Biochemist: A histidine sits between a leucine-rich patch and a glutamate on one helix of our target, a bacterial phosphoglycolate phosphatase. The binder is a 66-residue miniprotein.

The target sequence is MRFDLVIFDLDGTLVDSSPDIRNAINHVLRPFGVRPVSIEETRELVGEGATRLMEKIIESRSLPVAASDLLPSFLAYYGEHLLDMTTVYPGVVDALNALDGVRKAVVTNKHDHLSVHALEQLGLARYFDLVVGSETAPAKKPSPLPVLHVLERLGVSPDRAVIVGDSTYDVEAGKRAGIAAVAVTYGYRPAGLLKNADVLIHSMSDLPEVLARWEVRSKK

The binder starts as MAKRFSDLDFDEWRIFLRAWDRGRFPNSPLYKRLAKVFKRAAEDEDAEITEEDREVFREAREELRQ

In silico complex, binder last:
Amino acid sequence: MRFDLVIFDLDGTLVDSSPDIRNAINHVLRPFGVRPVSIEETRELVGEGATRLMEKIIESRSLPVAASDLLPSFLAYYGEHLLDMTTVYPGVVDALNALDGVRKAVVTNKHDHLSVHALEQLGLARYFDLVVGSETAPAKKPSPLPVLHVLERLGVSPDRAVIVGDSTYDVEAGKRAGIAAVAVTYGYRPAGLLKNADVLIHSMSDLPEVLARWEVRSKK
Amino acid sequence: MAKRFSDLDFDEWRIFLRAWDRGRFPNSPLYKRLAKVFKRAAEDEDAEITEEDREVFREAREELRQ
């Protein structure tokens, strides 16, 4: 194994939270009488954290409010319904078990307390040395700062770490931090947007072999 | 110290990050200033590092020497 640390995104990578996020969006939209979001539209909107999600919804539906007006209701409803339909993607548990000798962390633009709760209830929390969400991160992805923060906290060199995610925010954060980037194609972004990743995988079950066979080049 | 945030290396970032992490729990004045540095860096990685940012860096280094 060439890597000492694997950093994972949460939504769209480890878990499919889009049905519950959709329901929470539609909860806050209902009083306005506007068109609800579909699962597909929800997946397009996720990735930049809850405040940005509310901003995009407000803009797309021309709502006469600010994100600060919707965010408390969204978070309250979503927190109460966090795991009604949220599931772990196929192959994730097997991949995490196969990476038993490798340190693992989560970096997500989701709120920390929601992220930790989801990981605990879905039986995934025990795999991770560190979970960094929007409440504790120095900045959100695509900034490299949350990645650099994890590297500093765990004492891992950038050339010994890899980020795994389903969006351009993960790939860009990794590249800017100077770490390797793996994109998964089964999440929320189409594969065509992920070509800047070092490797694309179509199932999390492919990750252990990809990392084990990773070509490491000397730097000059 | 580099002139732009995009040019900082990991060793330079570690000084900011360690000091930020140490000051977070007591919500120190230095932590609040570091948070502003991180916000500017995240908004524009090509932004120039100002003399104020450099002062924050020097204070961060001094904090970590304790």

How do they meet?

Structural biologist: Every structure and every effect on binding here is computed by a model, not measured. The binder's first helix lies across the target's Leu145, Leu148, His149 and Glu152 and reaches the loop holding Thr136 and Pro138. Its second helix and the following loop also make contact. I compare each mutant with the parent sequence, meaning the best design so far.

Biochemist: What happens with L17V, F38E and A42L together?

Structural biologist: Computed binding drops sharply, and the model cannot place the binder reliably. In the parent, the binder's Leu17 rests on the target's Pro138, Leu148 and His149, Phe38 covers Pro138 and Leu145, and Ala42 grazes Ala139 and Ser143. Valine shortens one hydrophobic contact, glutamate brings charge to another, and leucine may crowd the loop. Any of these could contribute.

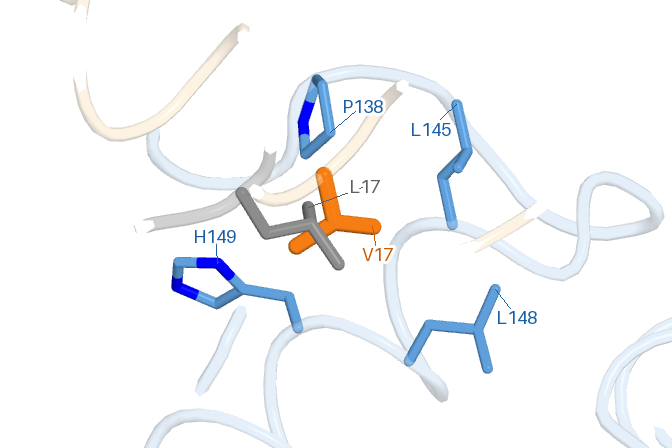
The binder's L17V change near target Pro138, Leu145, Leu148 and His149, with the old side chain gray, the new one orange and target residues blue. Each close-up shows one of several predicted models, with close polar atoms joined by dashes; the text counts only contacts that most of the models share.

Biochemist: And W13M, F38M and A42Q?

Structural biologist: That mutant scores far below the parent in the prediction, again without a trustworthy placement. The binder's Trp13 normally lies on the target's Leu145 and Leu148, and Phe38 shares Leu145. Methionine is hydrophobic, but a flexible chain may be a poor substitute for a broad ring. I can't separate that from the larger, polar glutamine at 42.

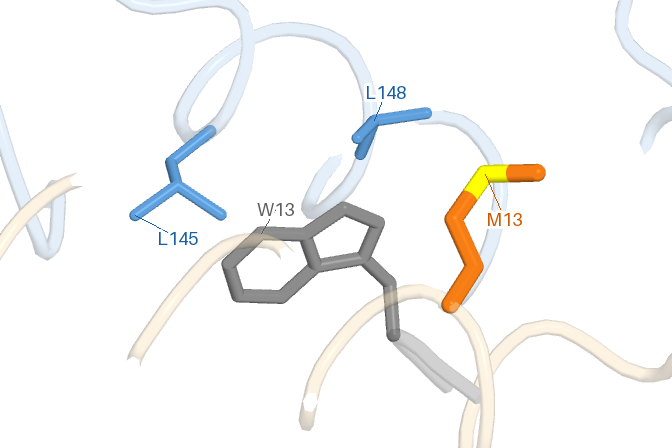
W13M beside target Leu145 and Leu148.

Biochemist: What about reversing a charge with E45K?

Structural biologist: Computed binding is essentially unchanged, so the parent stays. Glu45, in the binder's loop, forms a salt bridge with the target's Arg176 but also sits near the negative Glu172. Lysine only brushes Arg176, while the binder's Asp21 gains contact with His149. Perhaps the lost attraction and the relieved repulsion cancel.

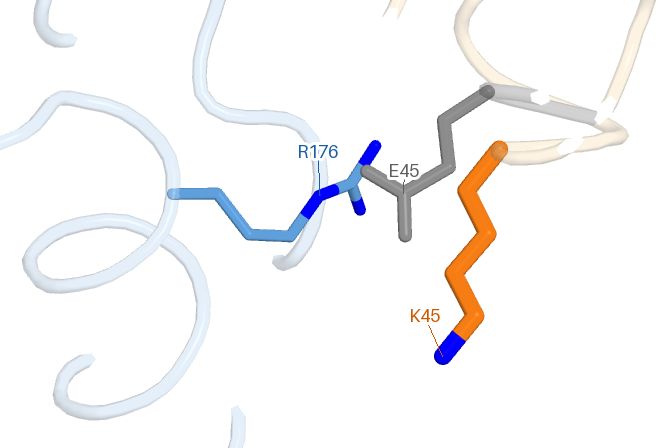
E45K beside target Arg176.

Biochemist: How does A41I fare?

Structural biologist: It is predicted to destabilize the complex severely. Ala41, on the binder's second helix, hardly reaches the target's Leu145, and isoleucine packs against it. However, the binder's Leu17 leaves Pro138 and meets Glu152. I infer that the branched side chain nudges the binder out of position, so an added contact can cost a more useful one.

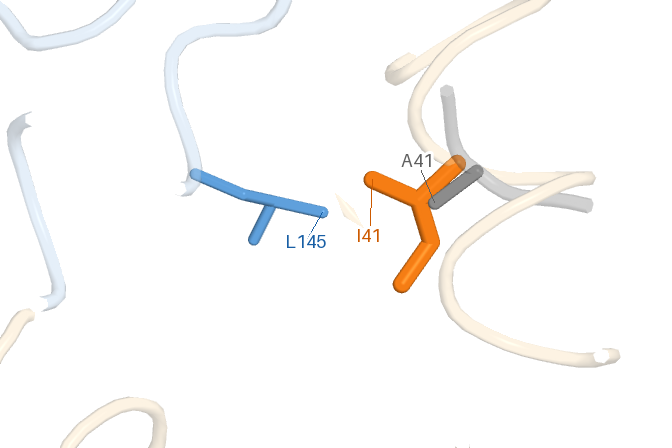
A41I beside target Leu145.

Biochemist: Suppose we combine L17W, A42S and E45F.

Structural biologist: The combination underperforms badly in silico. Tryptophan keeps the contacts of Leu17 and adds the target's Leu145 and Glu152. Ser42 touches the target only lightly, and Phe45 trades the salt bridge for packing on Pro144 and Arg176. The binder's Asp21 gains a hydrogen bond to His149, but its Phe10 loses Leu148. The bulky tryptophan may be prying the first helix away, though no single change is isolated.

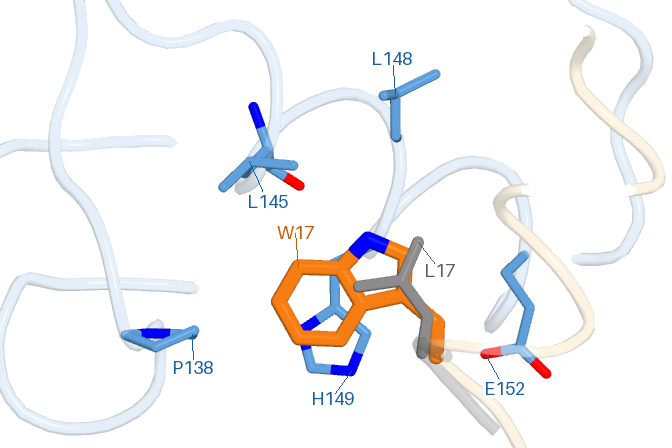
L17W among target Pro138, Leu145, Leu148, His149 and Glu152.

Biochemist: What does R14N do?

Structural biologist: Computed binding falls steeply, and no dependable arrangement of the complex emerges. Arg14, on the binder's first helix, packs against the target's Glu152. Asparagine is shorter, uncharged and less favorable in a helix, so it plausibly gives up both reach and electrostatic attraction.

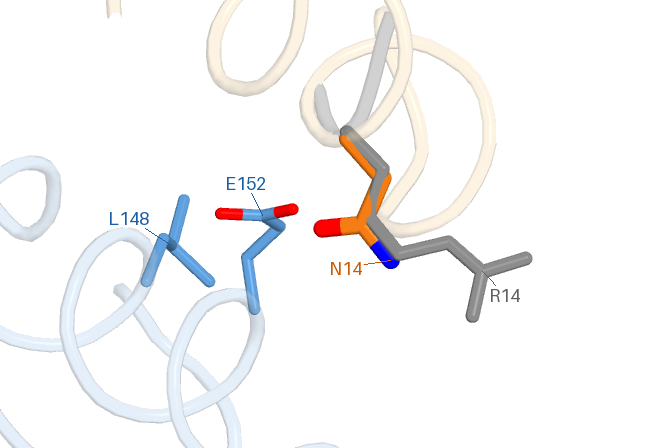
R14N near target Leu148 and Glu152.

Biochemist: And a tyrosine there, R14Y?

Structural biologist: It also comes out far behind in the prediction, with the binder's position uncertain. Tyrosine is large, so size alone doesn't replace arginine. Both results would fit a need for a long, flexible, positive side chain next to the target's Glu152.

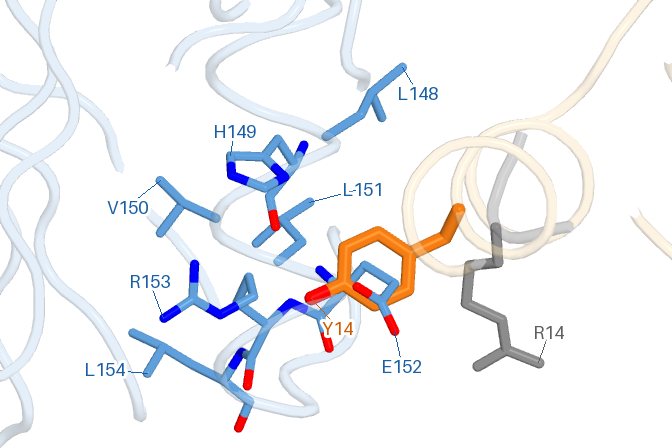
R14Y laid onto the parent's pose, near target Leu148, His149, Glu152 and Arg153.

Biochemist: Take F10L, R14M and F38Y together.

Structural biologist: They are predicted to destabilize the complex greatly, and the model finds no convincing way to seat the binder. Its Phe10 normally spans the target's Leu148, Leu151, Glu152 and Pro158, and leucine offers less surface. Methionine lacks the charge of Arg14, while tyrosine adds a hydroxyl near Pro138 and Leu145. Losing Arg14 might be enough, given the single changes there, but the causes are mixed.

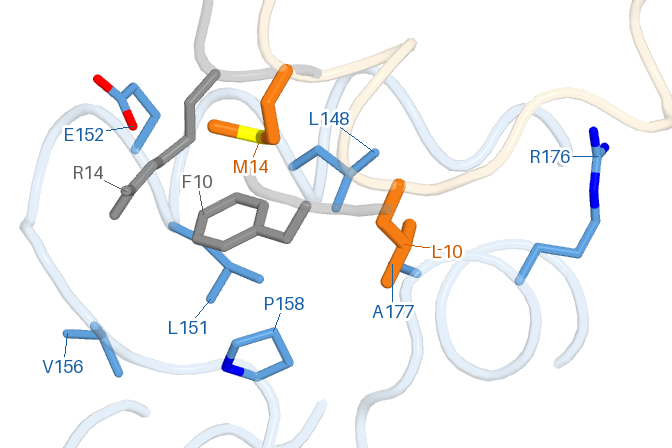
F10L and R14M near target Leu148, Leu151, Glu152, Val156 and Pro158.

Biochemist: What about F16L?

Structural biologist: Computed binding goes up, and this mutant becomes the parent sequence. Position 16 is on the binder's first helix, yet neither residue touches the target consistently, so contacts don't explain the gain. Leucine may help the helix form or settle against the rest of the binder, but that is conjecture.

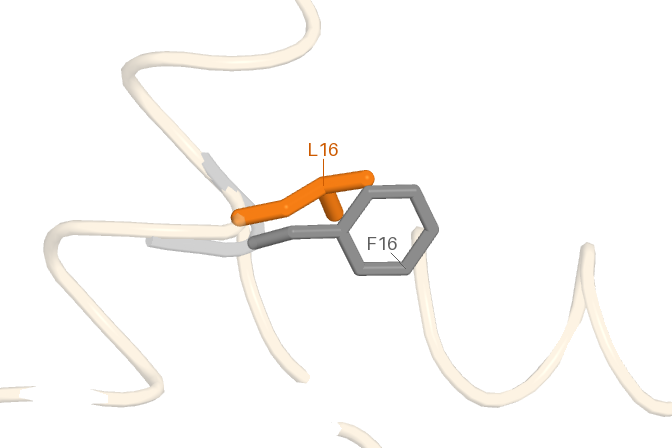
F16L, with no target residue close enough to be drawn.

Biochemist: On that parent, what do D21S, E45F and D53A give?

Structural biologist: A mutant that scores far below it in silico. In this parent, the binder's Asp21 pairs with the target's Arg153 while lying near the negative Glu152, and serine keeps no regular contact. Phe45 packs on Pro144 and Arg176, and the binder's Asp46 takes over the salt bridge to Arg176. Position 53, on the third helix, has no lasting target contact either way. Meanwhile Leu17 loses Pro138, and the binder's Arg24 loses its packing and backbone hydrogen bond with Thr136. That weakened hold on the target's loop may account for the drop.

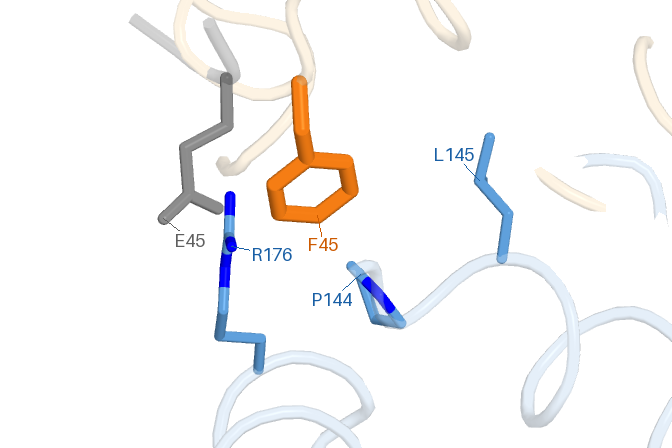
E45F near target Pro144, Leu145 and Arg176.

Biochemist: And A42G by itself?

Structural biologist: Computed binding goes down. The binder's Ala42 skims the target's Ala139 and Ser143, and glycine does likewise, with a faint touch on Leu145 too. The contacts say little, but glycine tends to loosen helices, and this one carries Phe38.

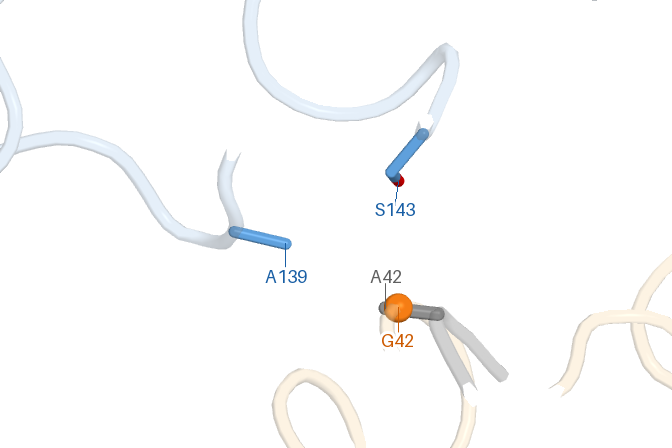
A42G beside target Ala139 and Ser143.

Biochemist: How about D21S, A35N and E45F?

Structural biologist: This mutant comes out ahead in the prediction and becomes the parent sequence, retaining F16L. Ser21 gives up the salt bridge to the target's Arg153, removes a like charge near Glu152, and lightly touches Glu152 and His149. Phe45 again lies on Pro144 and Arg176, which offer good surfaces for an aromatic ring. Position 35, on the second helix, makes no sustained target contact before or after.

The earlier mutant with D21S and E45F had D53A in place of A35N, and it lost contacts with the target's loop that survive here. So positions away from the interface seem to matter, but I can't say whether D53A hurts, A35N helps, or both.

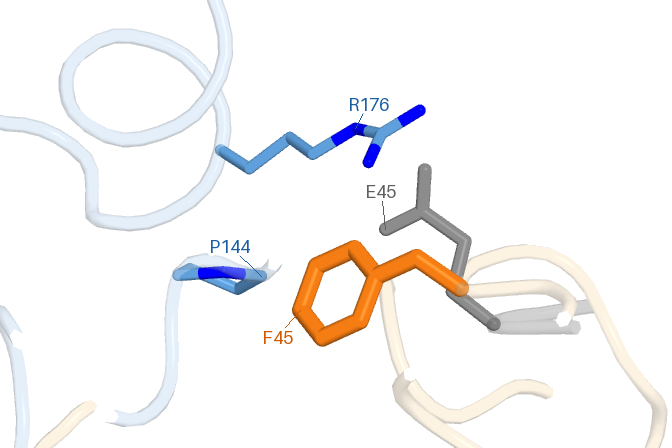
E45F beside target Pro144 and Arg176.

Biochemist: What does F10A do to that parent?

Structural biologist: It underperforms in silico. The binder's Phe10 covers the target's Leu148, Leu151 and Pro158, whereas alanine reaches only Pro158. The loss probably comes from uncovering the leucines.

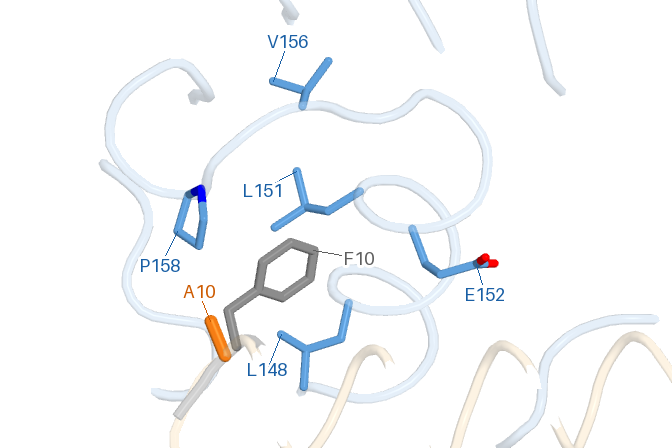
F10A near target Leu148, Leu151, Glu152, Val156 and Pro158.

Biochemist: And F38E alone?

Structural biologist: Computed binding plunges, leaving no credible placement for the binder. Phe38 sits on the target's Pro138 and Leu145, and neither can compensate for burying a carboxylate. This change could by itself explain the drop in the first mutant, although that doesn't clear L17V or A42L.

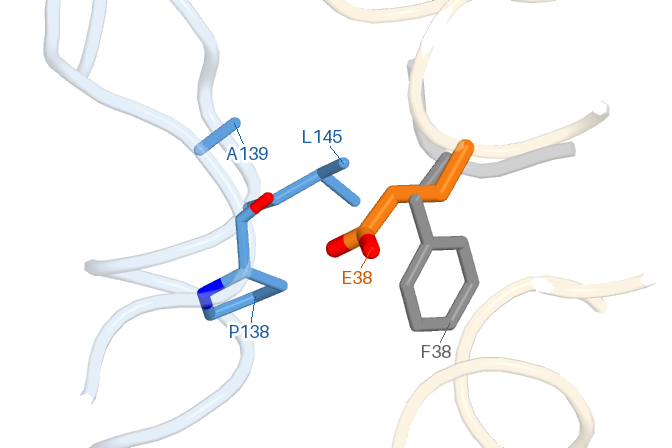
F38E near target Pro138, Ala139 and Leu145.

Biochemist: What about L17F, R24I and F38Y?

Structural biologist: They put the mutant far behind in the prediction. Phe17 keeps the leucine's contacts and adds the target's Glu152, and Tyr38 still packs on Pro138 and Leu145. Isoleucine cannot make the side-chain hydrogen bonds that Arg24 donates to the backbone of Glu135 and Thr136, and it loses steady contact. The binder's Arg18 also loses its salt bridge with Glu152, and its Trp20 leaves Ala137. Lost polar anchors and crowding at 17 are both plausible causes.

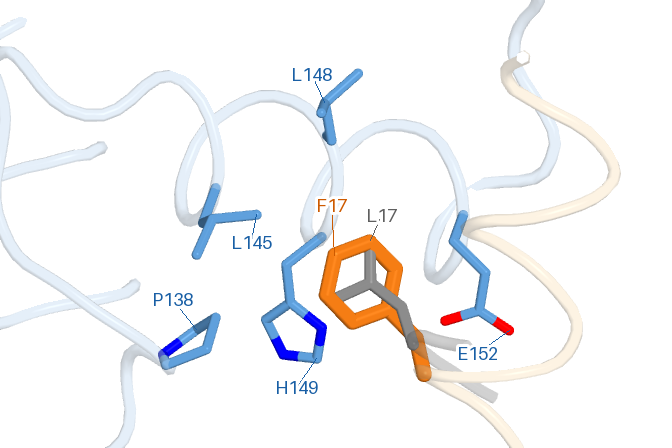
L17F among target Pro138, Leu145, Leu148, His149 and Glu152.

Biochemist: So which design is best overall?

Structural biologist: The one carrying F16L, D21S, A35N and E45F. It outperforms the starting binder in silico, and its interface is modelled with confidence.

Its sequence is MAKRFSDLDFDEWRILLRAWSRGRFPNSPLYKRLNKVFKRAAEDFDAEITEEDREVFREAREELRQ

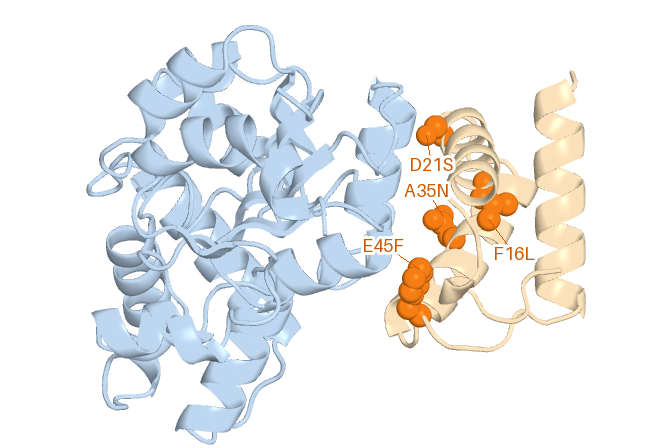
The whole final complex, with the target pale blue, the binder pale orange and side chains that differ from the start as orange spheres.

Biochemist: What does this target want from a binder?

Structural biologist: The predictions favor a closely fitted hydrophobic face. On the binder, that means aromatic rings at 10, 13 and 38 over the target's Leu145, Leu148, Leu151 and neighboring prolines, with Leu17 and Trp20 against Pro138 and His149. Around that face, they favor Arg14 and Arg18 beside Glu152, and Arg24 reaching the backbone of Glu135 and Thr136. Single changes support Phe10, Arg14 and Phe38, while the others rest on contacts or combined changes. Leucine is preferred to phenylalanine at 16, and Ser21, Asn35 and Phe45 are favored only as a set.

The predictions argue against a negative charge at 38, replacing Arg14, shrinking Phe10, isoleucine at 41 and glycine at 42. Larger rings at 17 appear only in mutants with much lower computed binding, so extra contacts deserve caution when they displace existing ones.